A helical minibinder against phosphocarrier protein HPr

The starting design was an 89-residue minibinder that laid its first helix across the β-strands of phosphocarrier protein HPr from Burkholderiaceae. All structures and binding effects described here were predicted by computation, not measured.

Target sequence: MAQALIEIGPKWGRYDTARAGEALAGAAGRFQSDIVVVANGRHANAKDAMSVVALRAKCGTRMQILSSGPDEDDALDSLASLLTQR

Starting design: MSTEKIPGETPEEREIREILEQMILTVIIFGNFLQNFPKNFKKEMEAAKGDKKKEEEIREKFRKRFKDRVESTLERLKKLEEELEKALQ

A model of the two together, with the target as the first chain:
């Protein structure tokens, strides 16, 4: 299992909620690993856009990223980079 | 998810809370794996339908995947239990 705690950057805040969920799910879907994001007292399968939307995460939200599987480090780095973009 | 200080919390109490939070996160991602496993298995089996060799390869892949994930989850929980035991001394 790999994990990181990040703060969501301003680029992510420019998406509407549905686009943000779809963008995260699309990026996460490229990896074999299971990926979970945790924010606002909730958790979501990062590969499920609607579950991600339900987190109500926005710019400045602190989010834990969890990945487990054969590509867990690459998945973690990719999603952390995506979510913290300026 | 050890992000907030609790008022009056000692460093020992914080360490215990952080270990328990790591156990919770470990269980959460294992639960996510359990939910995805049957869906992913069904998807791959449907794509290989009619190809007996591919179907057998998929079954073996998923047996190994399940065994490996259970073993790694148990190993991590065992290590966290050992850390908790040390922290409680």

Target residues are marked "HPr" below, and all others belong to the binder. On helix 1, I29 sat at the centre of the interface, against HPr M1, D34, V36, L66, S67 and S68. Around it, L25 rested on HPr Q64 and L66, I28 on HPr H43, N32 on HPr V36 and N45, and F33 on HPr D34. Q22 hydrogen-bonded to HPr Q3, and N36 to HPr D34 and N45. From helix 2, R69 formed a salt bridge with HPr D34 and hydrogen bonds with HPr S68, while R76 leaned on HPr M1. In the N-terminal loop, M1 touched HPr V38, and T3 touched HPr L5 and R62.

Each candidate was made from, and compared with, the best design so far, called the baseline.

1. I28F/R65K/R69Q gave a poorer predicted binder. F28 spread beyond HPr H43 onto HPr V36, A44 and N45, while K65 made no lasting contact. Q69 still hydrogen-bonded to HPr S68 but lost the salt bridge to HPr D34, and N36 also let go of that aspartate. Leaving the carboxylate without replacement partners may have outweighed the wider packing.

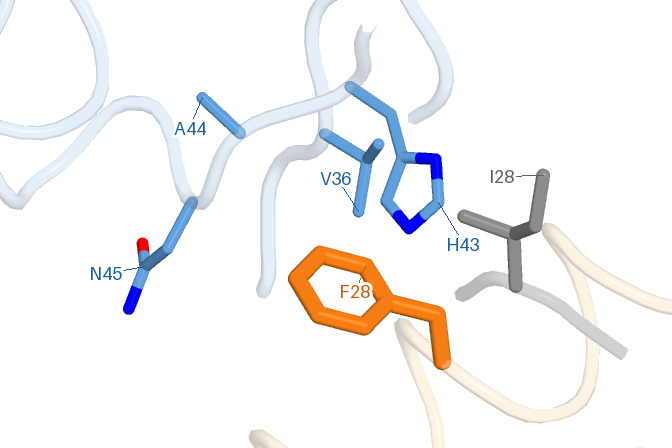
I28F beside HPr V36, H43, A44 and N45, with the old side chain gray, the new one orange and target residues blue. In every panel, a dashed line is a polar contact in that particular model; the text counts only contacts that most of the models share.

2. M1S/T26V/I29V was also a poorer predicted binder. V29, a carbon shorter than isoleucine, kept HPr M1, V36 and L66 but no longer reached HPr D34, S67 or S68. S1 gave up HPr V38, and position 26 only grazed HPr M1 either way. An underfilled centre was a plausible cause, though it was not tested alone.

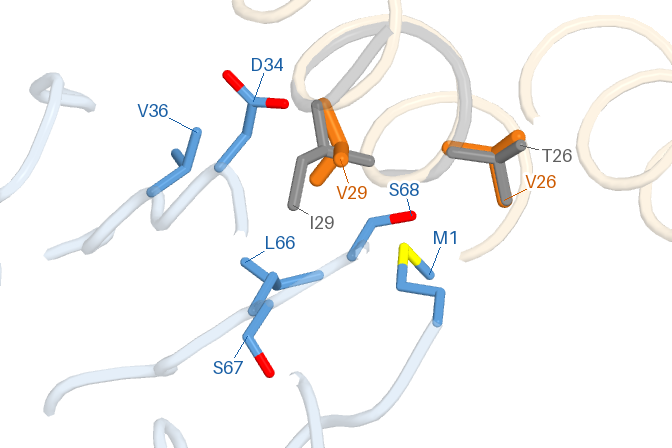
I29V and T26V with HPr M1, D34, V36, L66, S67 and S68.

3. With T26Y/I29N/N36R, the design became a much poorer predicted binder. It could not be placed reliably on HPr, so its contacts were unknown. A polar amide at 29 would be expected to suit HPr V36 and L66 badly, but the bulkier side chains at 26 and 36 could also have contributed.

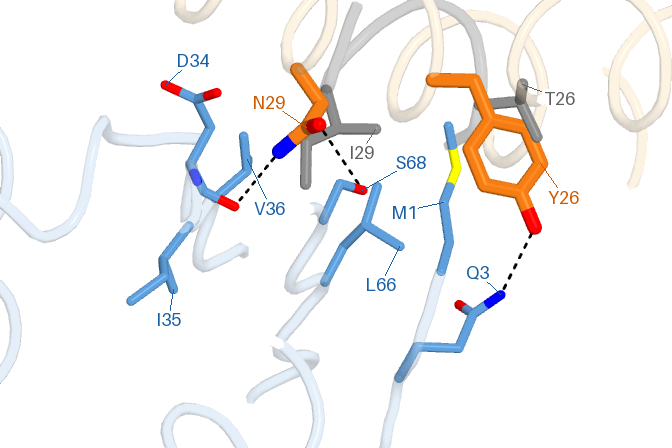
I29N and T26Y with HPr M1, Q3, D34, V36 and L66.

4. L25V/R69K/R76H produced a much poorer predicted binder, again without a dependable placement. Each mutation shortened a side chain that had reached the target: L25 to HPr Q64 and L66, R69 to HPr D34 and S68, and R76 to HPr M1. Both helices may have lost their footing together.

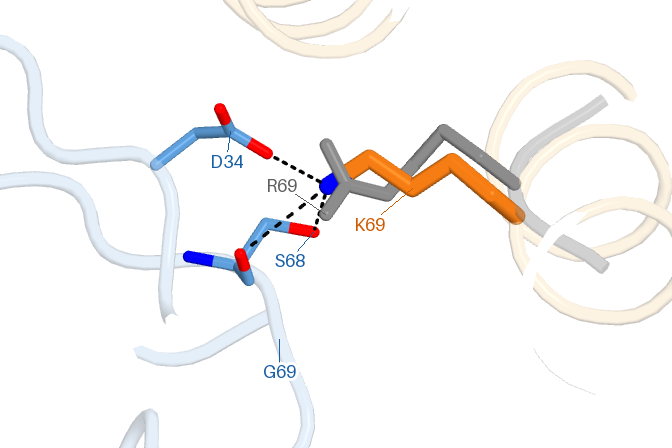
R69K with HPr D34, S68 and G69.

5. The M1T/Q22K/R69N candidate was a poorer predicted binder. T1 settled on HPr Q64, but K22 lost the hydrogen bond to HPr Q3, and the short, neutral N69 left HPr D34 and only brushed HPr S68. The uncompensated loss of polar contacts probably mattered.

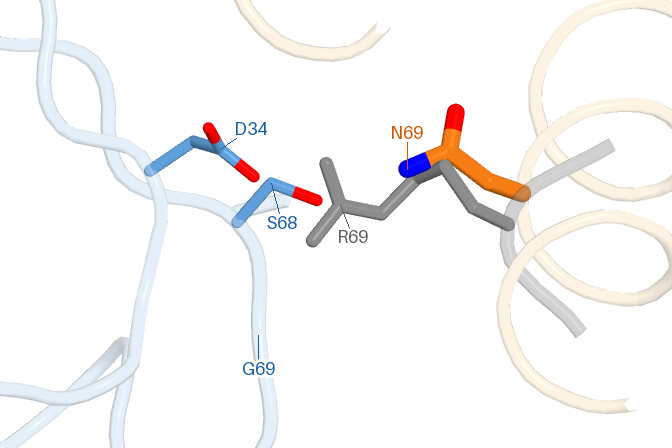
R69N with HPr D34, S68 and G69.

6. I28Y/F33Y/N36R left predicted binding about the same and was not kept. Y28 covered HPr V36, H43 and A44 and hydrogen-bonded to the backbone of HPr N45. R36 bonded to the backbone of HPr Q32 and formed a salt bridge with HPr D34, but lay near the positive HPr K47. Meanwhile Y33 withdrew almost entirely from HPr D34, I29 lost HPr L66 and N32 lost HPr V36. Gains and losses appeared to cancel.

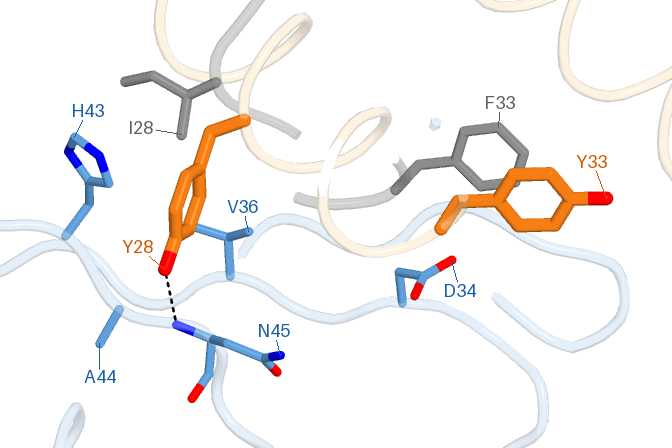
I28Y and F33Y with HPr D34, V36, H43, A44 and N45.

7. G31Q/N40R/R69E made a much better predicted binder and became the baseline. On helix 1, R40 formed a salt bridge with HPr D34 where N40 had made no lasting contact, despite the nearby HPr K47. E69 gave up its own bridge but kept a hydrogen bond to HPr S68. The unmutated R65 on helix 2 then engaged, pairing with HPr D34, bonding to the backbone of HPr S68 and resting on HPr P70. Position 31 stayed off the interface. Arginines reaching the aspartate from both helices likely explained the gain, though no single mutation could be credited.

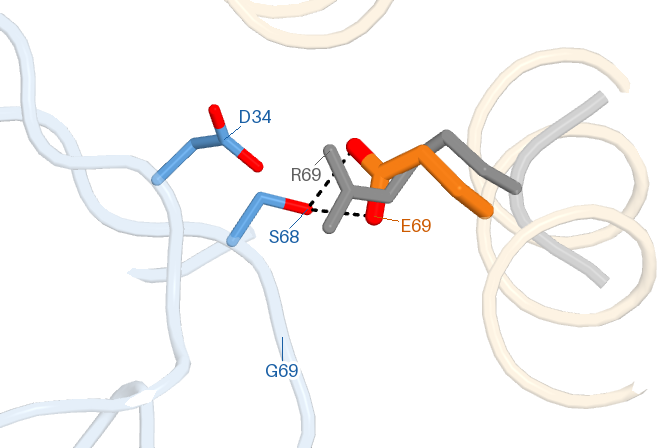
R69E with HPr D34, S68 and G69.

8. M1S/N32H/Q35K was neither a better nor a poorer predicted binder, and the baseline stood. H32 kept the packing on HPr V36 and N45, added HPr A44, and traded a hydrogen bond to HPr D34 for one to HPr H43, possibly an even exchange. S1 and K35 made no consistent contact.

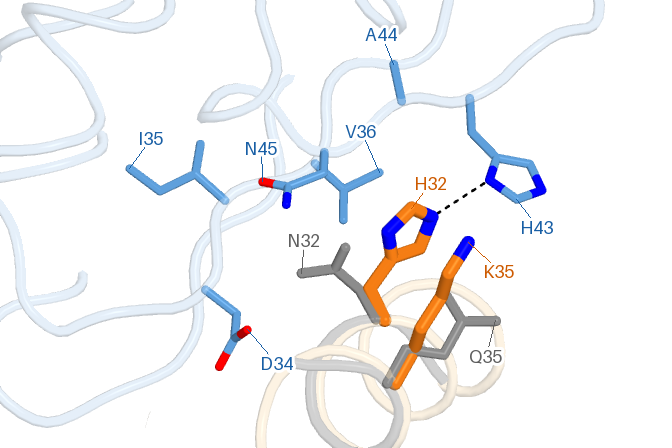
N32H and Q35K with HPr D34, V36, H43, A44 and N45.

9. F33I/N36E/R65I yielded a poorer predicted binder. I33 still lay against HPr D34, but E36 hydrogen-bonded to HPr N45 instead of the aspartate, and I65 lost the arginine's hold on HPr D34, S68 and P70. This again suggested that the aspartate needed its polar partners.

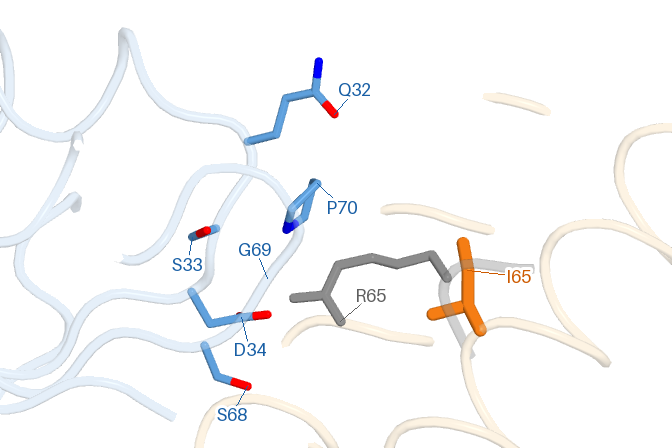
R65I with HPr Q32, D34, S68 and P70.

10. I29S/R40S/R76Q was a much poorer predicted binder. The small S29 only skimmed the patch that isoleucine had filled, S40 lost the salt bridge to HPr D34, and Q76 scarcely reached HPr M1. The binder shifted, and N32 and F33 also came away from HPr D34. Removing central packing and a charge pair together probably unseated helix 1.

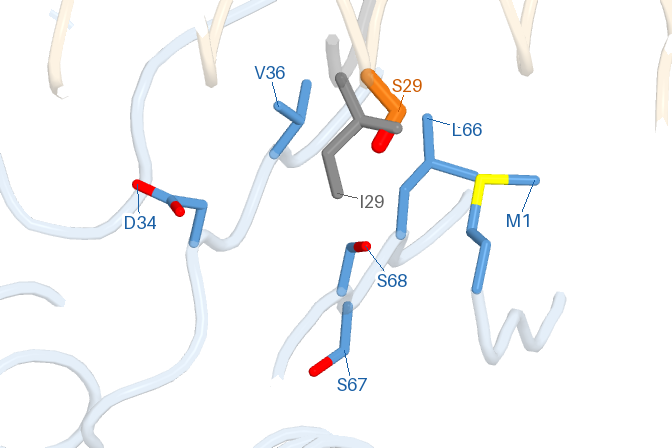
I29S with HPr M1, D34, V36, L66, S67 and S68.

11. I24E/N32H/E56A gave a better predicted binder, and all three mutations entered the baseline. H32 lay on HPr V36, A44 and N45 and hydrogen-bonded to HPr H43 in place of HPr D34. Positions 24 and 56 had no lasting target contact before or after. Since H32 had made the same contacts in candidate 8 without a gain, contacts alone did not explain the result. The other two mutations may have acted through the binder's own helices.

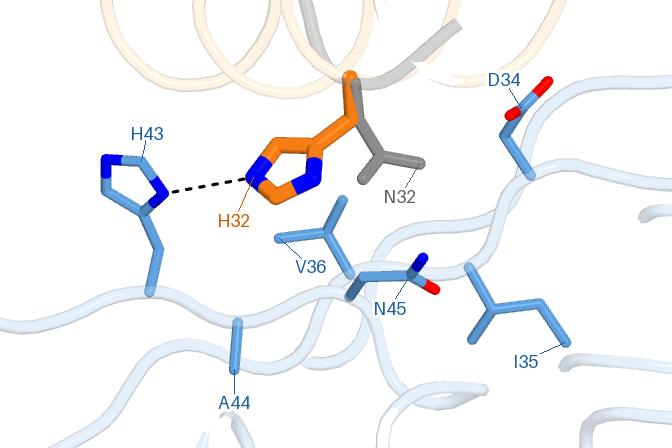
N32H with HPr D34, V36, H43, A44 and N45.

12. I29P/F33W/E69K resulted in a much poorer predicted binder, with no trustworthy model of the complex. Proline lacks the backbone NH that a helix needs and may have distorted helix 1 at the centre of the interface. The larger ring at 33 and the charge reversal at 69 could not be judged separately.

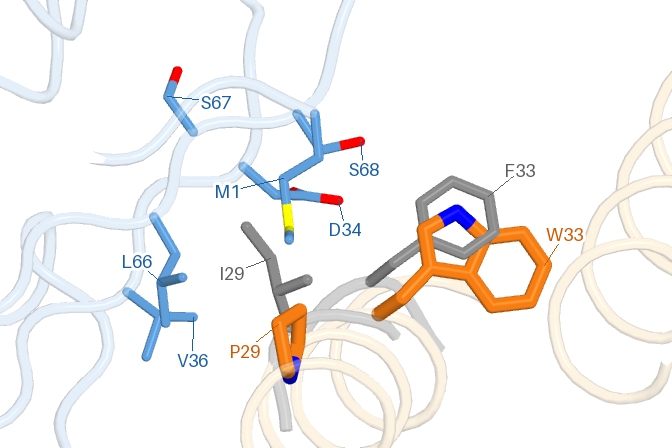
I29P and F33W with HPr M1, D34, V36, L66, S67 and S68.

13. With Q22N/I29V/R76V, the candidate was a poorer predicted binder. N22 fell short of hydrogen-bonding to HPr Q3, V76 lost HPr M1, and V29 dropped HPr D34, S67 and S68, as in candidate 2. Each side chain seemed too short to do its predecessor's job.

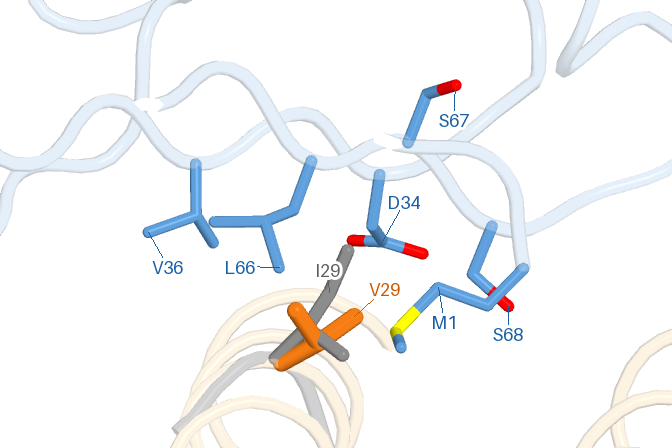
I29V with HPr M1, D34, V36, L66, S67 and S68.

14. M1S/L74V/E82K made no clear difference to predicted binding and was not carried forward. M1 had only grazed HPr V38 in this baseline, and S1 lost even that. Positions 74 and 82 on helix 2 stayed clear of the target.

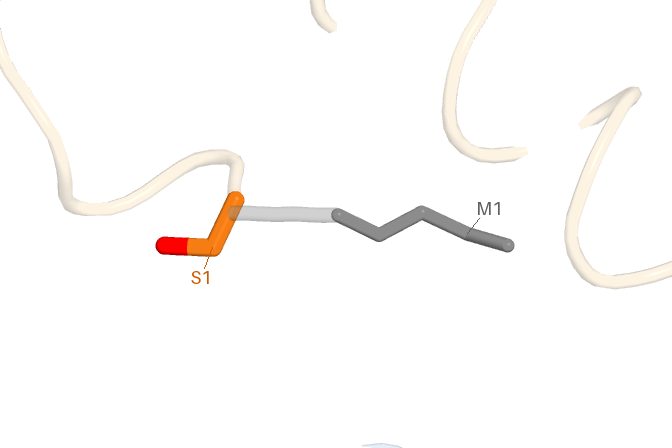
M1S, with the old binder laid onto the new pose and no HPr residue close enough to draw.

15. T3S/T26L/I28E gave a much poorer predicted binder that had no reliable position on HPr. T3 and T26 had hardly touched the target, whereas I28 had rested on HPr H43. A charge at that packing site, or crowding by L26 near HPr M1, could have been responsible.

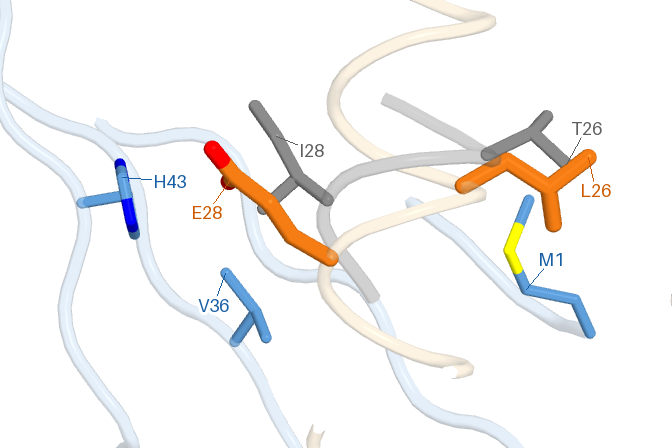
I28E and T26L with HPr M1, V36 and H43.

16. E4Q/I29T/R40Y was a poorer predicted binder. T29, branched like isoleucine but smaller and polar, retained only HPr M1. The neutral Y40 lost the salt bridge to HPr D34 and the hydrogen bond that R40 made to the backbone of HPr Q32. Position 4 stayed out of contact, making the other two mutations the likelier causes.

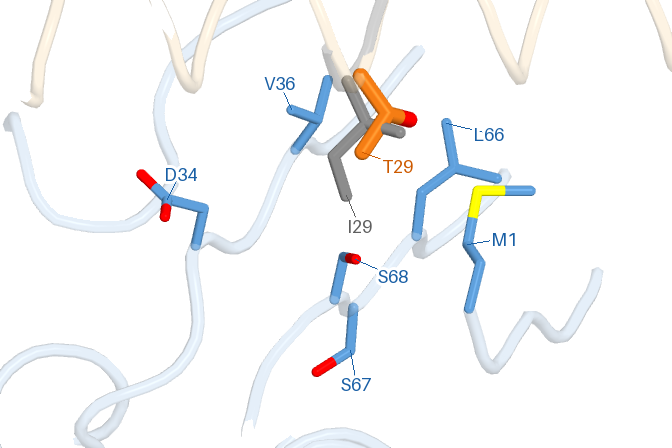
I29T with HPr M1, D34, V36, L66, S67 and S68.

17. Q35K/R59I/R63K was a comparable predicted binder, so the baseline was retained. None of these positions, 35 on helix 1 and the others on helix 2, engaged HPr with either side chain.

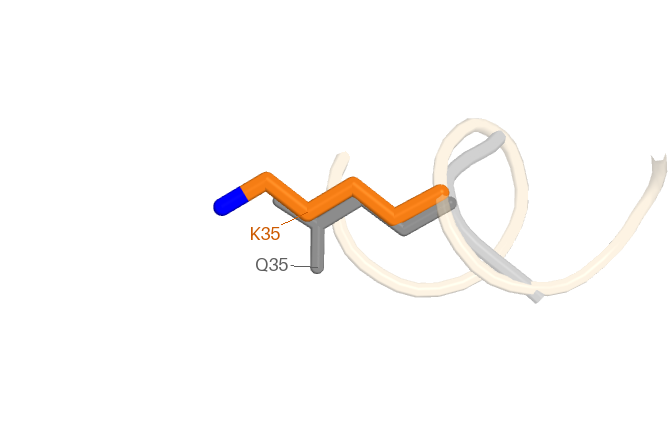
Q35K, with no HPr residue close enough to draw.

18. F33L/N36D/E69D produced a much poorer predicted binder. L33 still touched HPr D34. D36, however, exchanged its hydrogen bond to that aspartate for one to HPr N45, and D69 lost HPr S68. Both new carboxylates sat close to HPr D34, which the longer E69 had avoided, so charge repulsion was the likely cause.

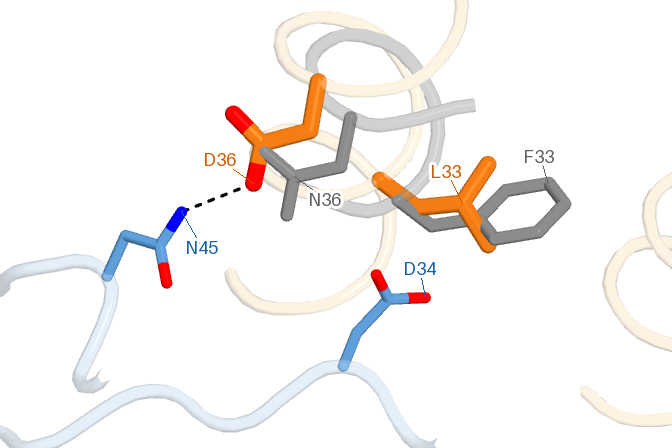
N36D and F33L with HPr D34 and N45.

The best design overall was candidate 11, which carried I24E/G31Q/N32H/N40R/E56A/R69E relative to the start. It was a much better predicted binder than the starting design, and its interface was modelled with confidence.

Final design: MSTEKIPGETPEEREIREILEQMELTVIIFQHFLQNFPKRFKKEMEAAKGDKKKEAEIREKFRKRFKDEVESTLERLKKLEEELEKALQ

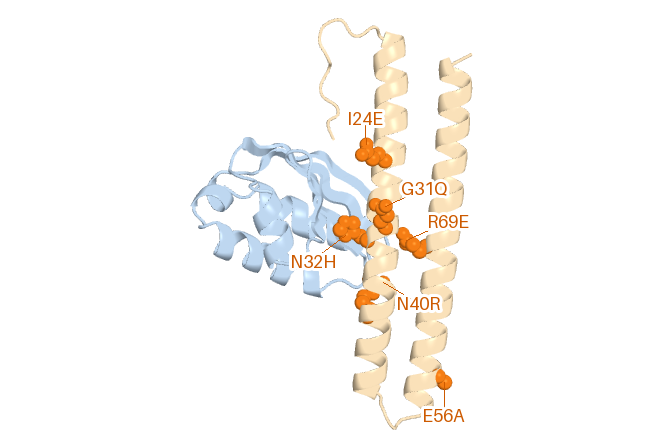
The whole final complex, with HPr pale blue, the binder pale orange and the side chains that differ from the start as orange spheres.

Because mutations came in groups, the preference at each position remained an inference. The predictions favored isoleucine at 29, covering HPr M1, V36 and L66 and reaching HPr D34, S67 and S68. Every candidate with valine, threonine, serine, asparagine or proline there fared worse. Around it, they favored hydrophobic packing from L25, I28 and F33, and side chains long enough for Q22 to reach HPr Q3 and R76 to reach HPr M1. Histidine at 32 fitted against HPr V36 and H43 to N45, without clear evidence of a gain by itself.

The predictions also favored surrounding HPr D34 with positive charges and hydrogen-bond donors: arginines at 40 and 65 and a neutral amide at 36. With those arginines engaged, glutamate at 69 served as the partner for HPr S68. The changes to avoid were shrinking the central side chains, putting proline in helix 1 or an acid at 28 or 36, bringing carboxylates close to HPr D34, and removing a salt bridge to it without supplying another.